Reshaping a nanobody against a DUF4279 protein

The target is a DUF4279 domain-containing protein from Gimesia chilikensis, possibly a single domain of it. The site spans strands, loops and a little of a helix.

Target sequence: MAYFVSRADEAPLDPDRVESILSAGQSIVQWELVSTVPDLQGTCEFRSRMDQIAEVRVFTALISFEGDEDAILEFALWFQSQYDLPLVFGHPAAPAEIELTSIQTVEDLQSAMEDEWG

Starting nanobody: QVQLVESGGGLVQAGGSLRLSCAASGFTVSSYFMRWYRQAPGKEREWVAAIVPLDGITYYADSVKGRFTISRDNAKNTVYLQMNSLKPEDTAVYYCNVPGKRKDNVRKPYWGQGTQVTVSA

A model of the two together, with the target as the first chain:
């Protein structure tokens, strides 16, 4: 169950921009740069408003997640608000990806997932 | 314009192997999330495997994990599915897929025409 966030234009994530966002995020716990795994840039935990945890792994082309689904969705919307270029939310098994720029709430993202992924 | 052409299917005995190919044109396979799906007669199309743009991280459905390997050859603009230890329940038409681009919160996917794999007991 590896949900992901990536750029809508399929370009790589800007590593300096990601670093800036994740190192400063109030809900981000223990951002760590990683140099020992190819393509893995860093890891952290995201703590949702309801104290649920998403494990966050940042790669060259995407951010992948493990953990609580609601926390993952909350992270995705928060990260879109910080990155300022269009991002998409996806799953390896889903044939369509959801553009985050027009989604405001976790509930709206859940509805979009239900409508498109079924 | 985007085209995906699957090939490499055929008839094989259980325990055998096949390698499927997905030749792409109109885009660069390494820049997109590339996926394999399959559809058995009378069943819904199901996801099999995916390979991440650039990084090349791979994901698999539980039913094929350890037996199938997705890969790509950027020089040939082609994605592969190596299928080992085949079982009769792997019998299906196999499709490759790339997500399309839309500005309406959804990307419409593009599909190939498929290649038939038949695994006899």
């Amino acid at each position: 169950m590896a949900y992901f966030v990536s750029r809508a234009d399929e370009a790589p994530l800007d590593p300096d921009r990601v670093e800036s966002i994740l190192s400063a995020g109030q809900s981000i716990v223990q951002w760590e740069l990683v140099s020992t795994v190819p393509d893995l840039q860093g890891t952290c935990e995201f703590r949702s408003r309801m104290d649920q945890i998403a494990e966050v792994r940042v790669f060259t082309a995407l951010i992948s997640f493990e953990g609580d689904e609601d926390a993952i969705l909350e992270f995705a919307l928060w990260f879109q608000s910080q990155y300022d270029l269009p991002l998409v939310f996806g799953h390896p098994a889903a044939p369509a990806e959801i553009e985050l720029t027009s989604i405001q709430t976790v509930e709206d993202l859940q509805s979009a997932m239900e409508d498109e992924w079924g | 314009q985007v085209q995906l052409v699957e090939s490499g299917g055929g008839l094989v005995q259980a325990g055998g192997s096949l390698r499927l190919s997905c030749a792409a044109s109109g885009f660069t396979v390494s820049s997109y999330f590339m996926r394999w799906y399959r559809q058995a007669p009378g069943k819904e199309r199901e996801w099999v495997a995916a390979i991440v743009p650039l990084d090349g991280i791979t994901y698999y459905a539980d039913s094929v994990k350890g037996r199938f390997t997705i890969s790509r050859d950027n020089a040939k603009n082609t994605v592969y599915l190596q299928m080992n230890s085949l079982k009769p329940e792997d019998t299906a038409v196999y499709y490759c897929n790339v997500p399309g681009k839309r500005k309406d919160n959804v990307r419409k996917p593009y599909w190939g025409q498929g290649t038939q794999v038949t695994v006899s007991a």

All effects on binding described here are computed, as are the structures, and none is measured. Numbering is sequential along each chain. Substitutions are always in the binder, whose recognition loops are CDR1 to CDR3. Each mutant is built on and compared with the current lead, initially the starting nanobody.

Problem: In CDR3, R107 forms salt bridges with target E10 and E97 and hydrogen-bonds to the A8 backbone. What does R to L at position 107 do?

Solution: The model finds binding less likely and offers no reliable pose. This design probably depends on polar contacts that leucine cannot supply.

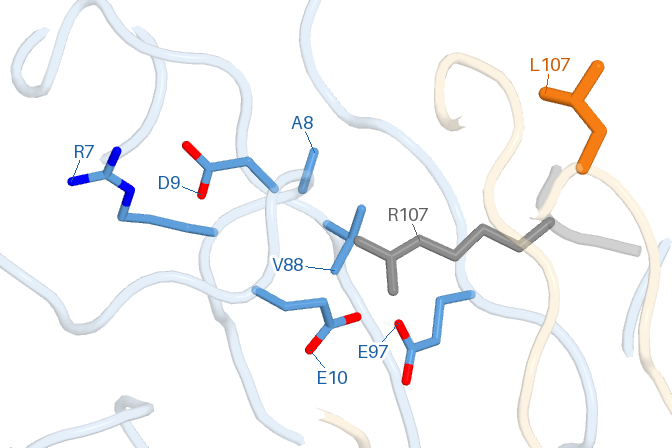
R (gray) to L (orange) at position 107, overlaid on the earlier pose, with target A8, E10 and E97 in blue. Each close-up shows one of several predicted models, with close polar atoms joined by dashes; the text goes by what most predictions agree on, which may be fewer bonds.

Problem: What follows from Y to S at position 32, F to Y at 33, K to R at 103 and P to Y at 109? In CDR1, Y32 touches target E10, and F33 target F4 and P92. In CDR3, K103 lacks a steady partner and P109 meets target P95.

Solution: Predicted binding becomes less likely. With placement uncertain, no single substitution can be blamed.

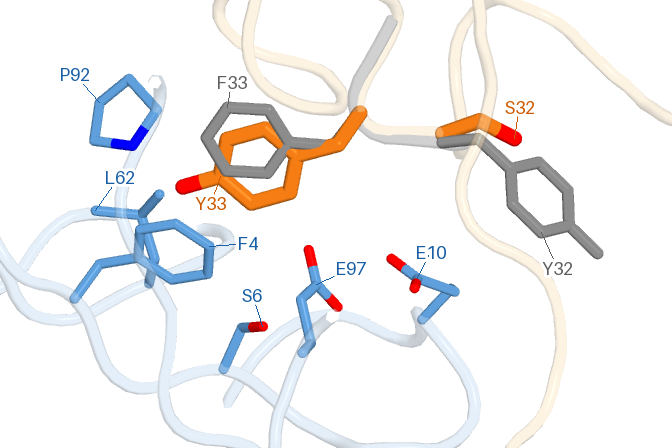
Y to S at 32 and F to Y at 33, overlaid near target F4, E10 and P92.

Problem: L54 in CDR2 rests against target P12 and A61, and P109 against target P95. How do L to N at position 54 and P to W at 109 fare?

Solution: This mutant is less likely to bind, by the model, and its pose is unresolved. Tryptophan may crowd target P95, though its effect is not isolated.

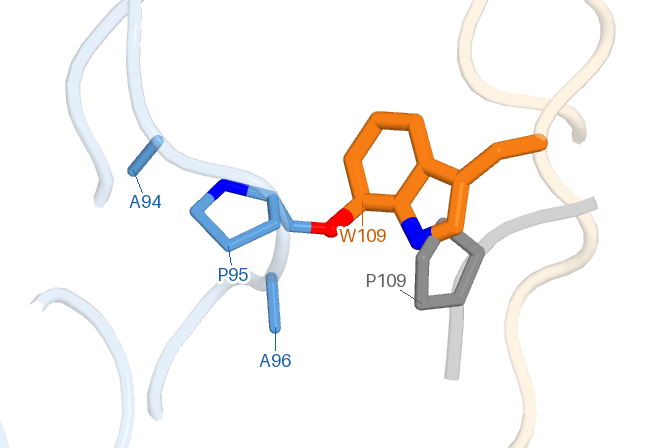
P to W at 109, beside target A94, P95 and A96.

Problem: Suppose R to L at position 107, at the salt-bridging arginine, joins F to N at 33 and P to Y at 53? F33 contacts target F4 and P92, while P53 in CDR2 grazes target E10 and A61.

Solution: The computed chance of binding falls, and no dependable pose emerges. Losing the arginine could suffice to explain it.

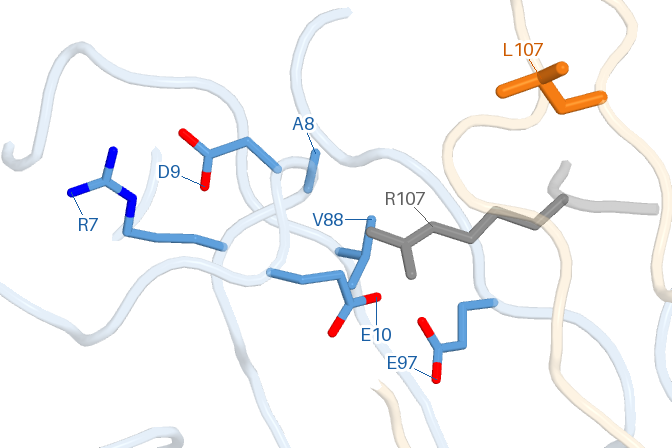
R to L at 107, overlaid near target A8, E10 and E97.

Problem: In CDR2, V52 lies against target L62 and Y59 against target P92. What about V to T at position 52 with Y to F at 59?

Solution: The model rates binding more likely, making this the current lead. Both contacts persist and binder R35 loses its salt bridge to target E97, so the contacts leave the gain unexplained.

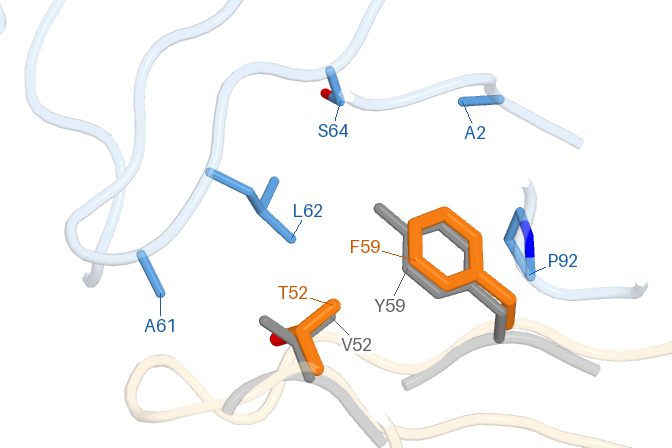
V to T at 52 and Y to F at 59, with target L62 and P92.

Problem: What comes of P to H at position 53, L to R at 54, D to L at 55 and G to R at 100? P53 and L54 touch target A61, D55 hydrogen-bonds to target T60 and A61, and G100 in CDR3 pairs its backbone with target P95 and E97.

Solution: Binding is far less likely, by the model, with no trustworthy pose. Leucine cannot reproduce aspartate's hydrogen bonds, and arginine may not fit where glycine sits.

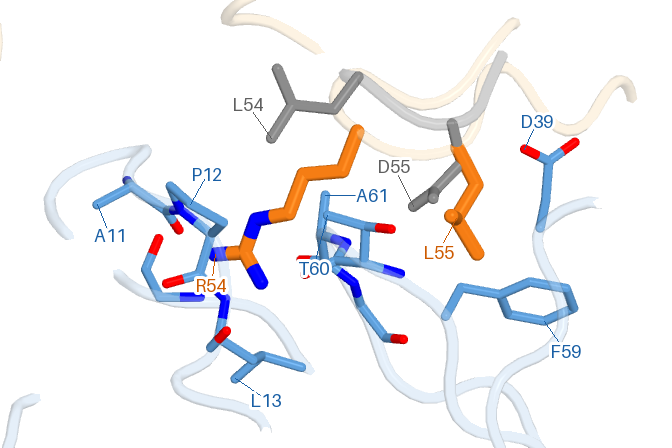
L to R at 54 and D to L at 55, overlaid near target P12, D39, T60 and A61.

Problem: Binder F59 sits on target P92. What happens on reverting F to Y at position 59?

Solution: The mutant is predicted more likely to bind and becomes the current lead. Tyrosine keeps target P92 and also reaches A2, perhaps through its added hydroxyl. Only T52 now differs from the start, so that threonine earns credit too.

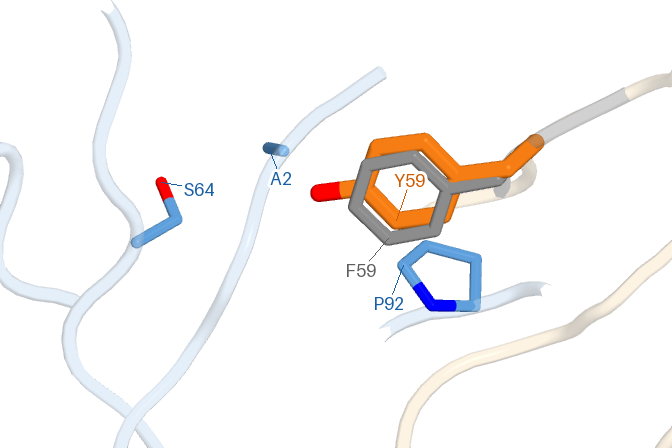
F to Y at 59, with target A2 and P92.

Problem: In CDR3, P99 touches target E97, while R102 touches target I98 and E99 and salt-bridges E116. How do P to H at position 99 and R to K at 102 compare?

Solution: They make binding less likely in the model. H99 adds hydrogen bonds to the target backbone at P95 and A96, but K102 has no steady contact and binder K101 loses a salt bridge to target E10. The losses apparently outweigh the gains.

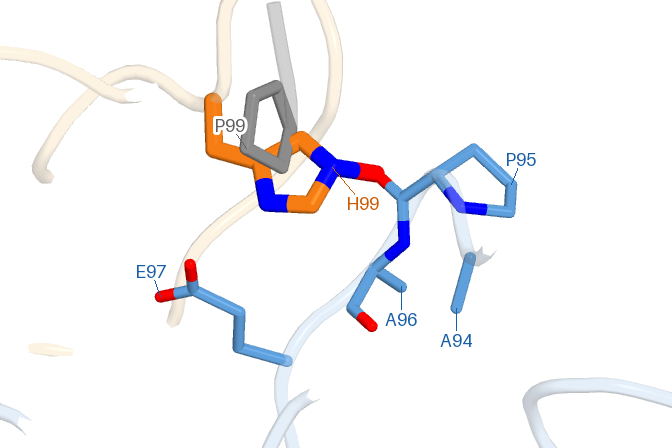
P to H at 99, with target P95, A96 and E97.

Problem: Y32 leans on target E10, and R107 now has no steady partner. What do Y to R at position 32 and R to L at 107 bring?

Solution: Modelled binding is more likely, and both are kept. R32 salt-bridges target E10 in place of binder K101. L107 meets target V88 and pairs backbones with E97. Leucine plausibly suits this background because it gains a nonpolar partner without displacing an engaged arginine.

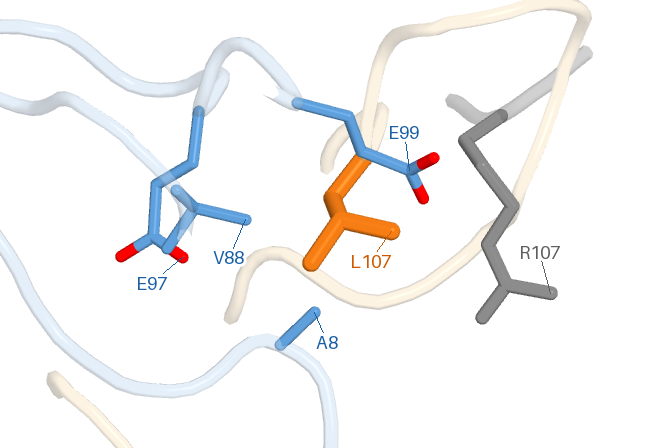
R to L at 107, overlaid on the new pose, with target V88 and E97.

Problem: D55 hydrogen-bonds to target T60 and A61 but lies near the like-charged target D39. What results from D to F at position 55?

Solution: By the model, the mutant is less likely to bind. F55 touches target P38 and D39, but the hydrogen bonds vanish, suggesting they matter more than the repulsion.

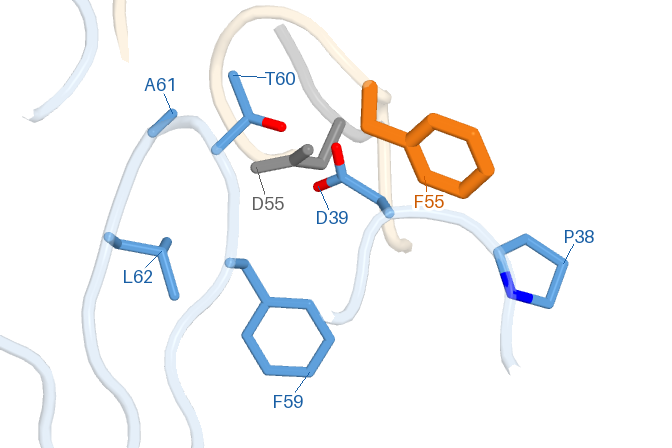
D to F at 55, with target P38, D39, T60 and A61.

Problem: What of T to H at position 28, S to T at 31, F to V at 33 and R to K at 102? In CDR1, T28 has no steady partner, S31 grazes target E10, and F33 covers target F4 and P92. R102 salt-bridges target E99.

Solution: All four enter the current lead, as binding is predicted more likely. V33 retains only target F4, K102 keeps the salt bridge, and binder R35 gains target P95. Positions 28 and 31 add no contacts, and no clear cause stands out.

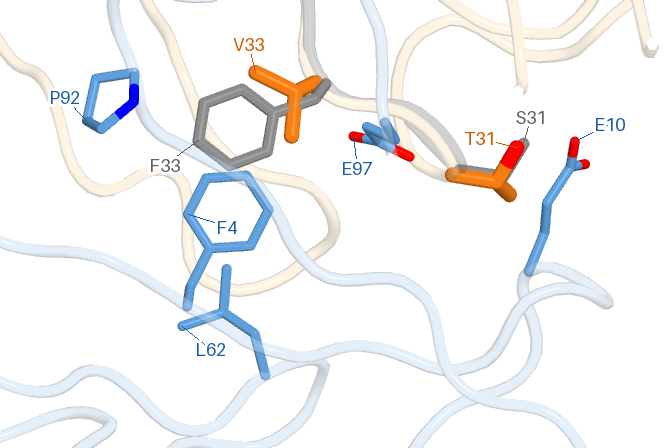
F to V at 33 and S to T at 31, with target F4, E10 and P92.

Problem: P99 touches target E97, and L107 engages target V88 and the E97 backbone. Do P to A at position 99 and L to R at 107 matter?

Solution: The model finds binding about equally likely, so neither is kept. A99 adds target A96. R107 bonds to target A8 and E10 but leaves V88, possibly an even trade.

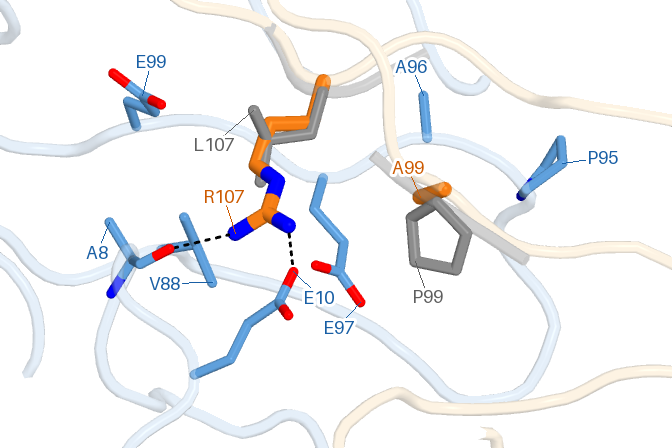
P to A at 99 and L to R at 107, with target E10, V88 and E97.

Problem: V29 in CDR1 has no steady contact, L54 touches target P12 and A61, and P109 touches target P95 and A96. What follows V to F at position 29, L to H at 54 and P to A at 109?

Solution: This mutant, more likely to bind by the model, becomes the current lead. H54 contacts target D39, F59 and T60 and hydrogen-bonds to the A61 backbone. A109 bonds to the target P95 backbone, presumably using the amide hydrogen that proline lacks. F29 stays unengaged, while binder H28 and T31 gain hydrogen bonds to target E10 and binder R32 loses its salt bridge there. The new bonds may share the credit.

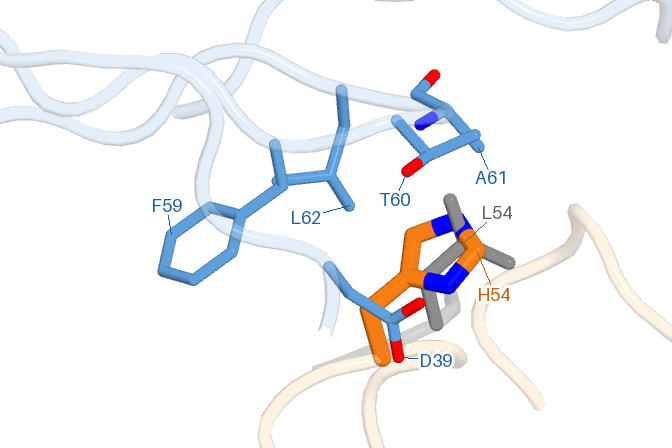
L to H at 54, overlaid on the new pose, with target D39, F59, T60 and A61.

Problem: How do A to I at position 50, H to G at 54 and K to E at 108 fare? A50 in CDR2 touches target P92, H54 nestles by target A61, and K108 in CDR3 salt-bridges target E116.

Solution: The model judges binding far less likely. I50 still touches target P92, but G54 disengages, the salt bridge disappears, and binder R35 and A109 lose hydrogen bonds. Crowding, a missing side chain and charge reversal could all contribute.

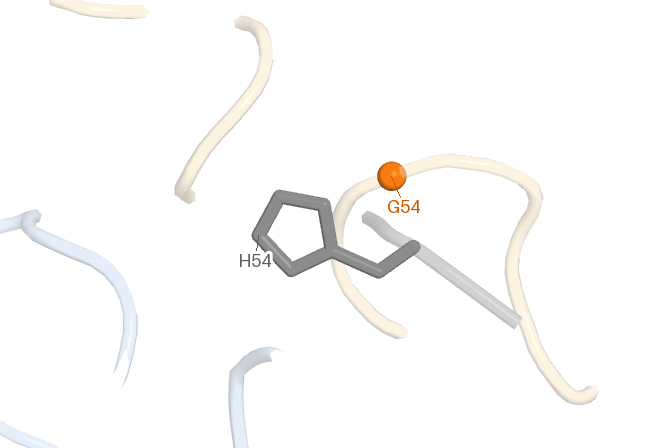
H to G at 54, overlaid on the new pose, with no target residue close enough to draw.

Problem: H54 bonds to target A61, P99 touches target A96 and E97, and L107 touches target A8 and V88. What about H to L at position 54, P to A at 99 and L to R at 107?

Solution: The predicted likelihood of binding hardly moves, and the current lead stays. R107 gains bonds to target A8 and E10, perhaps offsetting hydrogen bonds lost at binder positions 54 and 109.

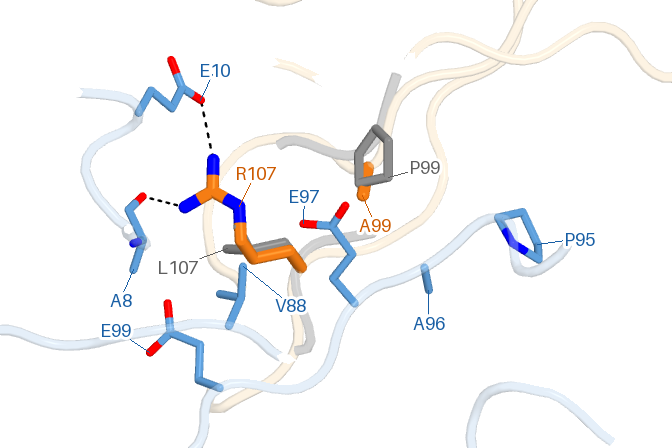
P to A at 99 and L to R at 107, with target A8, E10 and E97.

Problem: D104 in CDR3 only brushes target E99. What does D to G at position 104 change?

Solution: Binding is about as likely, by the model, and glycine is not adopted. It too just brushes target E99, suggesting a peripheral position.

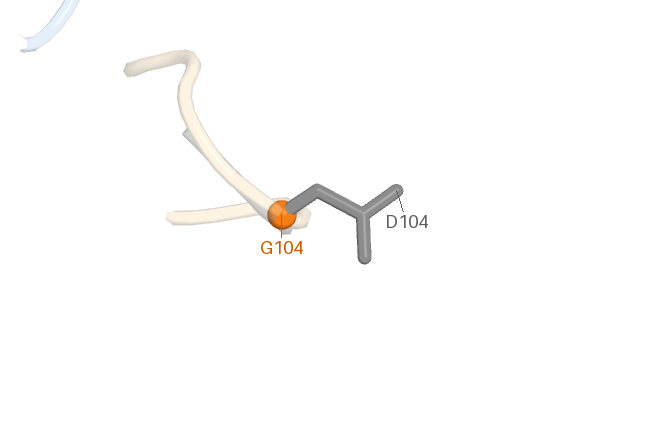
D to G at 104, with no target residue within drawing range.

Problem: P99 rests on target A96 and E97, while K101 in CDR3 has no steady partner. What happens with P to H at position 99 and K to R at 101?

Solution: The mutant is far less likely to bind in the model, which cannot place it reliably. Both mutants carrying H99 fall behind, hinting that histidine disturbs the loop, though neither isolates it.

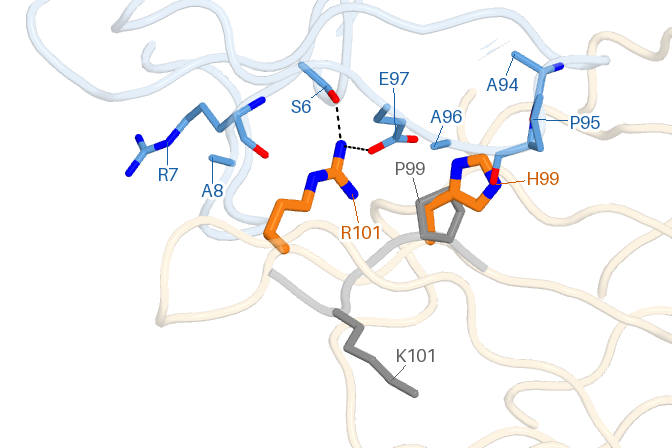
P to H at 99 and K to R at 101, with target P95, A96 and E97.

The best design overall carries H28, F29, T31, R32, V33, T52, H54, K102, L107 and A109. It is predicted far more likely to bind than the start, with a confidently modelled interface.

Final sequence: QVQLVESGGGLVQAGGSLRLSCAASGFHFSTRVMRWYRQAPGKEREWVAAITPHDGITYYADSVKGRFTISRDNAKNTVYLQMNSLKPEDTAVYYCNVPGKKKDNVLKAYWGQGTQVTVSA

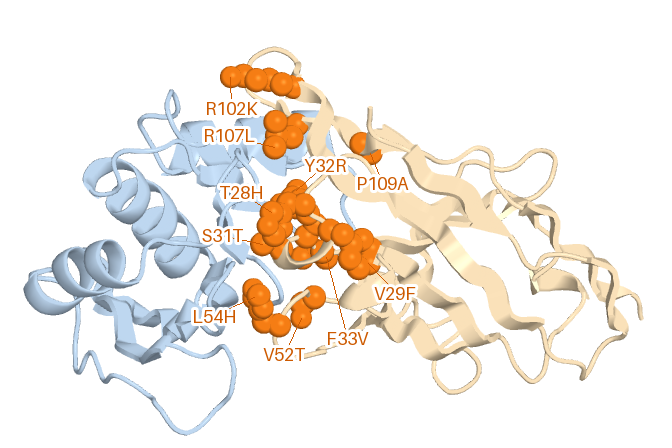
The final complex, with the target pale blue, the binder pale orange and substituted side chains as orange spheres.

The predictions favor a binder that surrounds the target's H91 to P95 loop, using R35 for hydrogen bonds and aromatic Y37, W47, Y59 and W111 for packing. In CDR2 they favor threonine at 52 and hydrogen-bonding side chains at 54 and 55. In CDR3, N105, L107 and a small A109 pair backbones with target E99, E97 and P95. Positive residues at binder positions 32, 102 and 108 meet target E97, E99 and E116, and with R32 present, position 107 appears to accept leucine or arginine.

The predictions argue against hydrophobic replacements at 55 and against removing an arginine engaged at 107. More tentatively, since these come in combinations, they disfavor bulk at 50, 53, 100 or 109, glycine at 54, histidine at 99 and a negative charge at 108.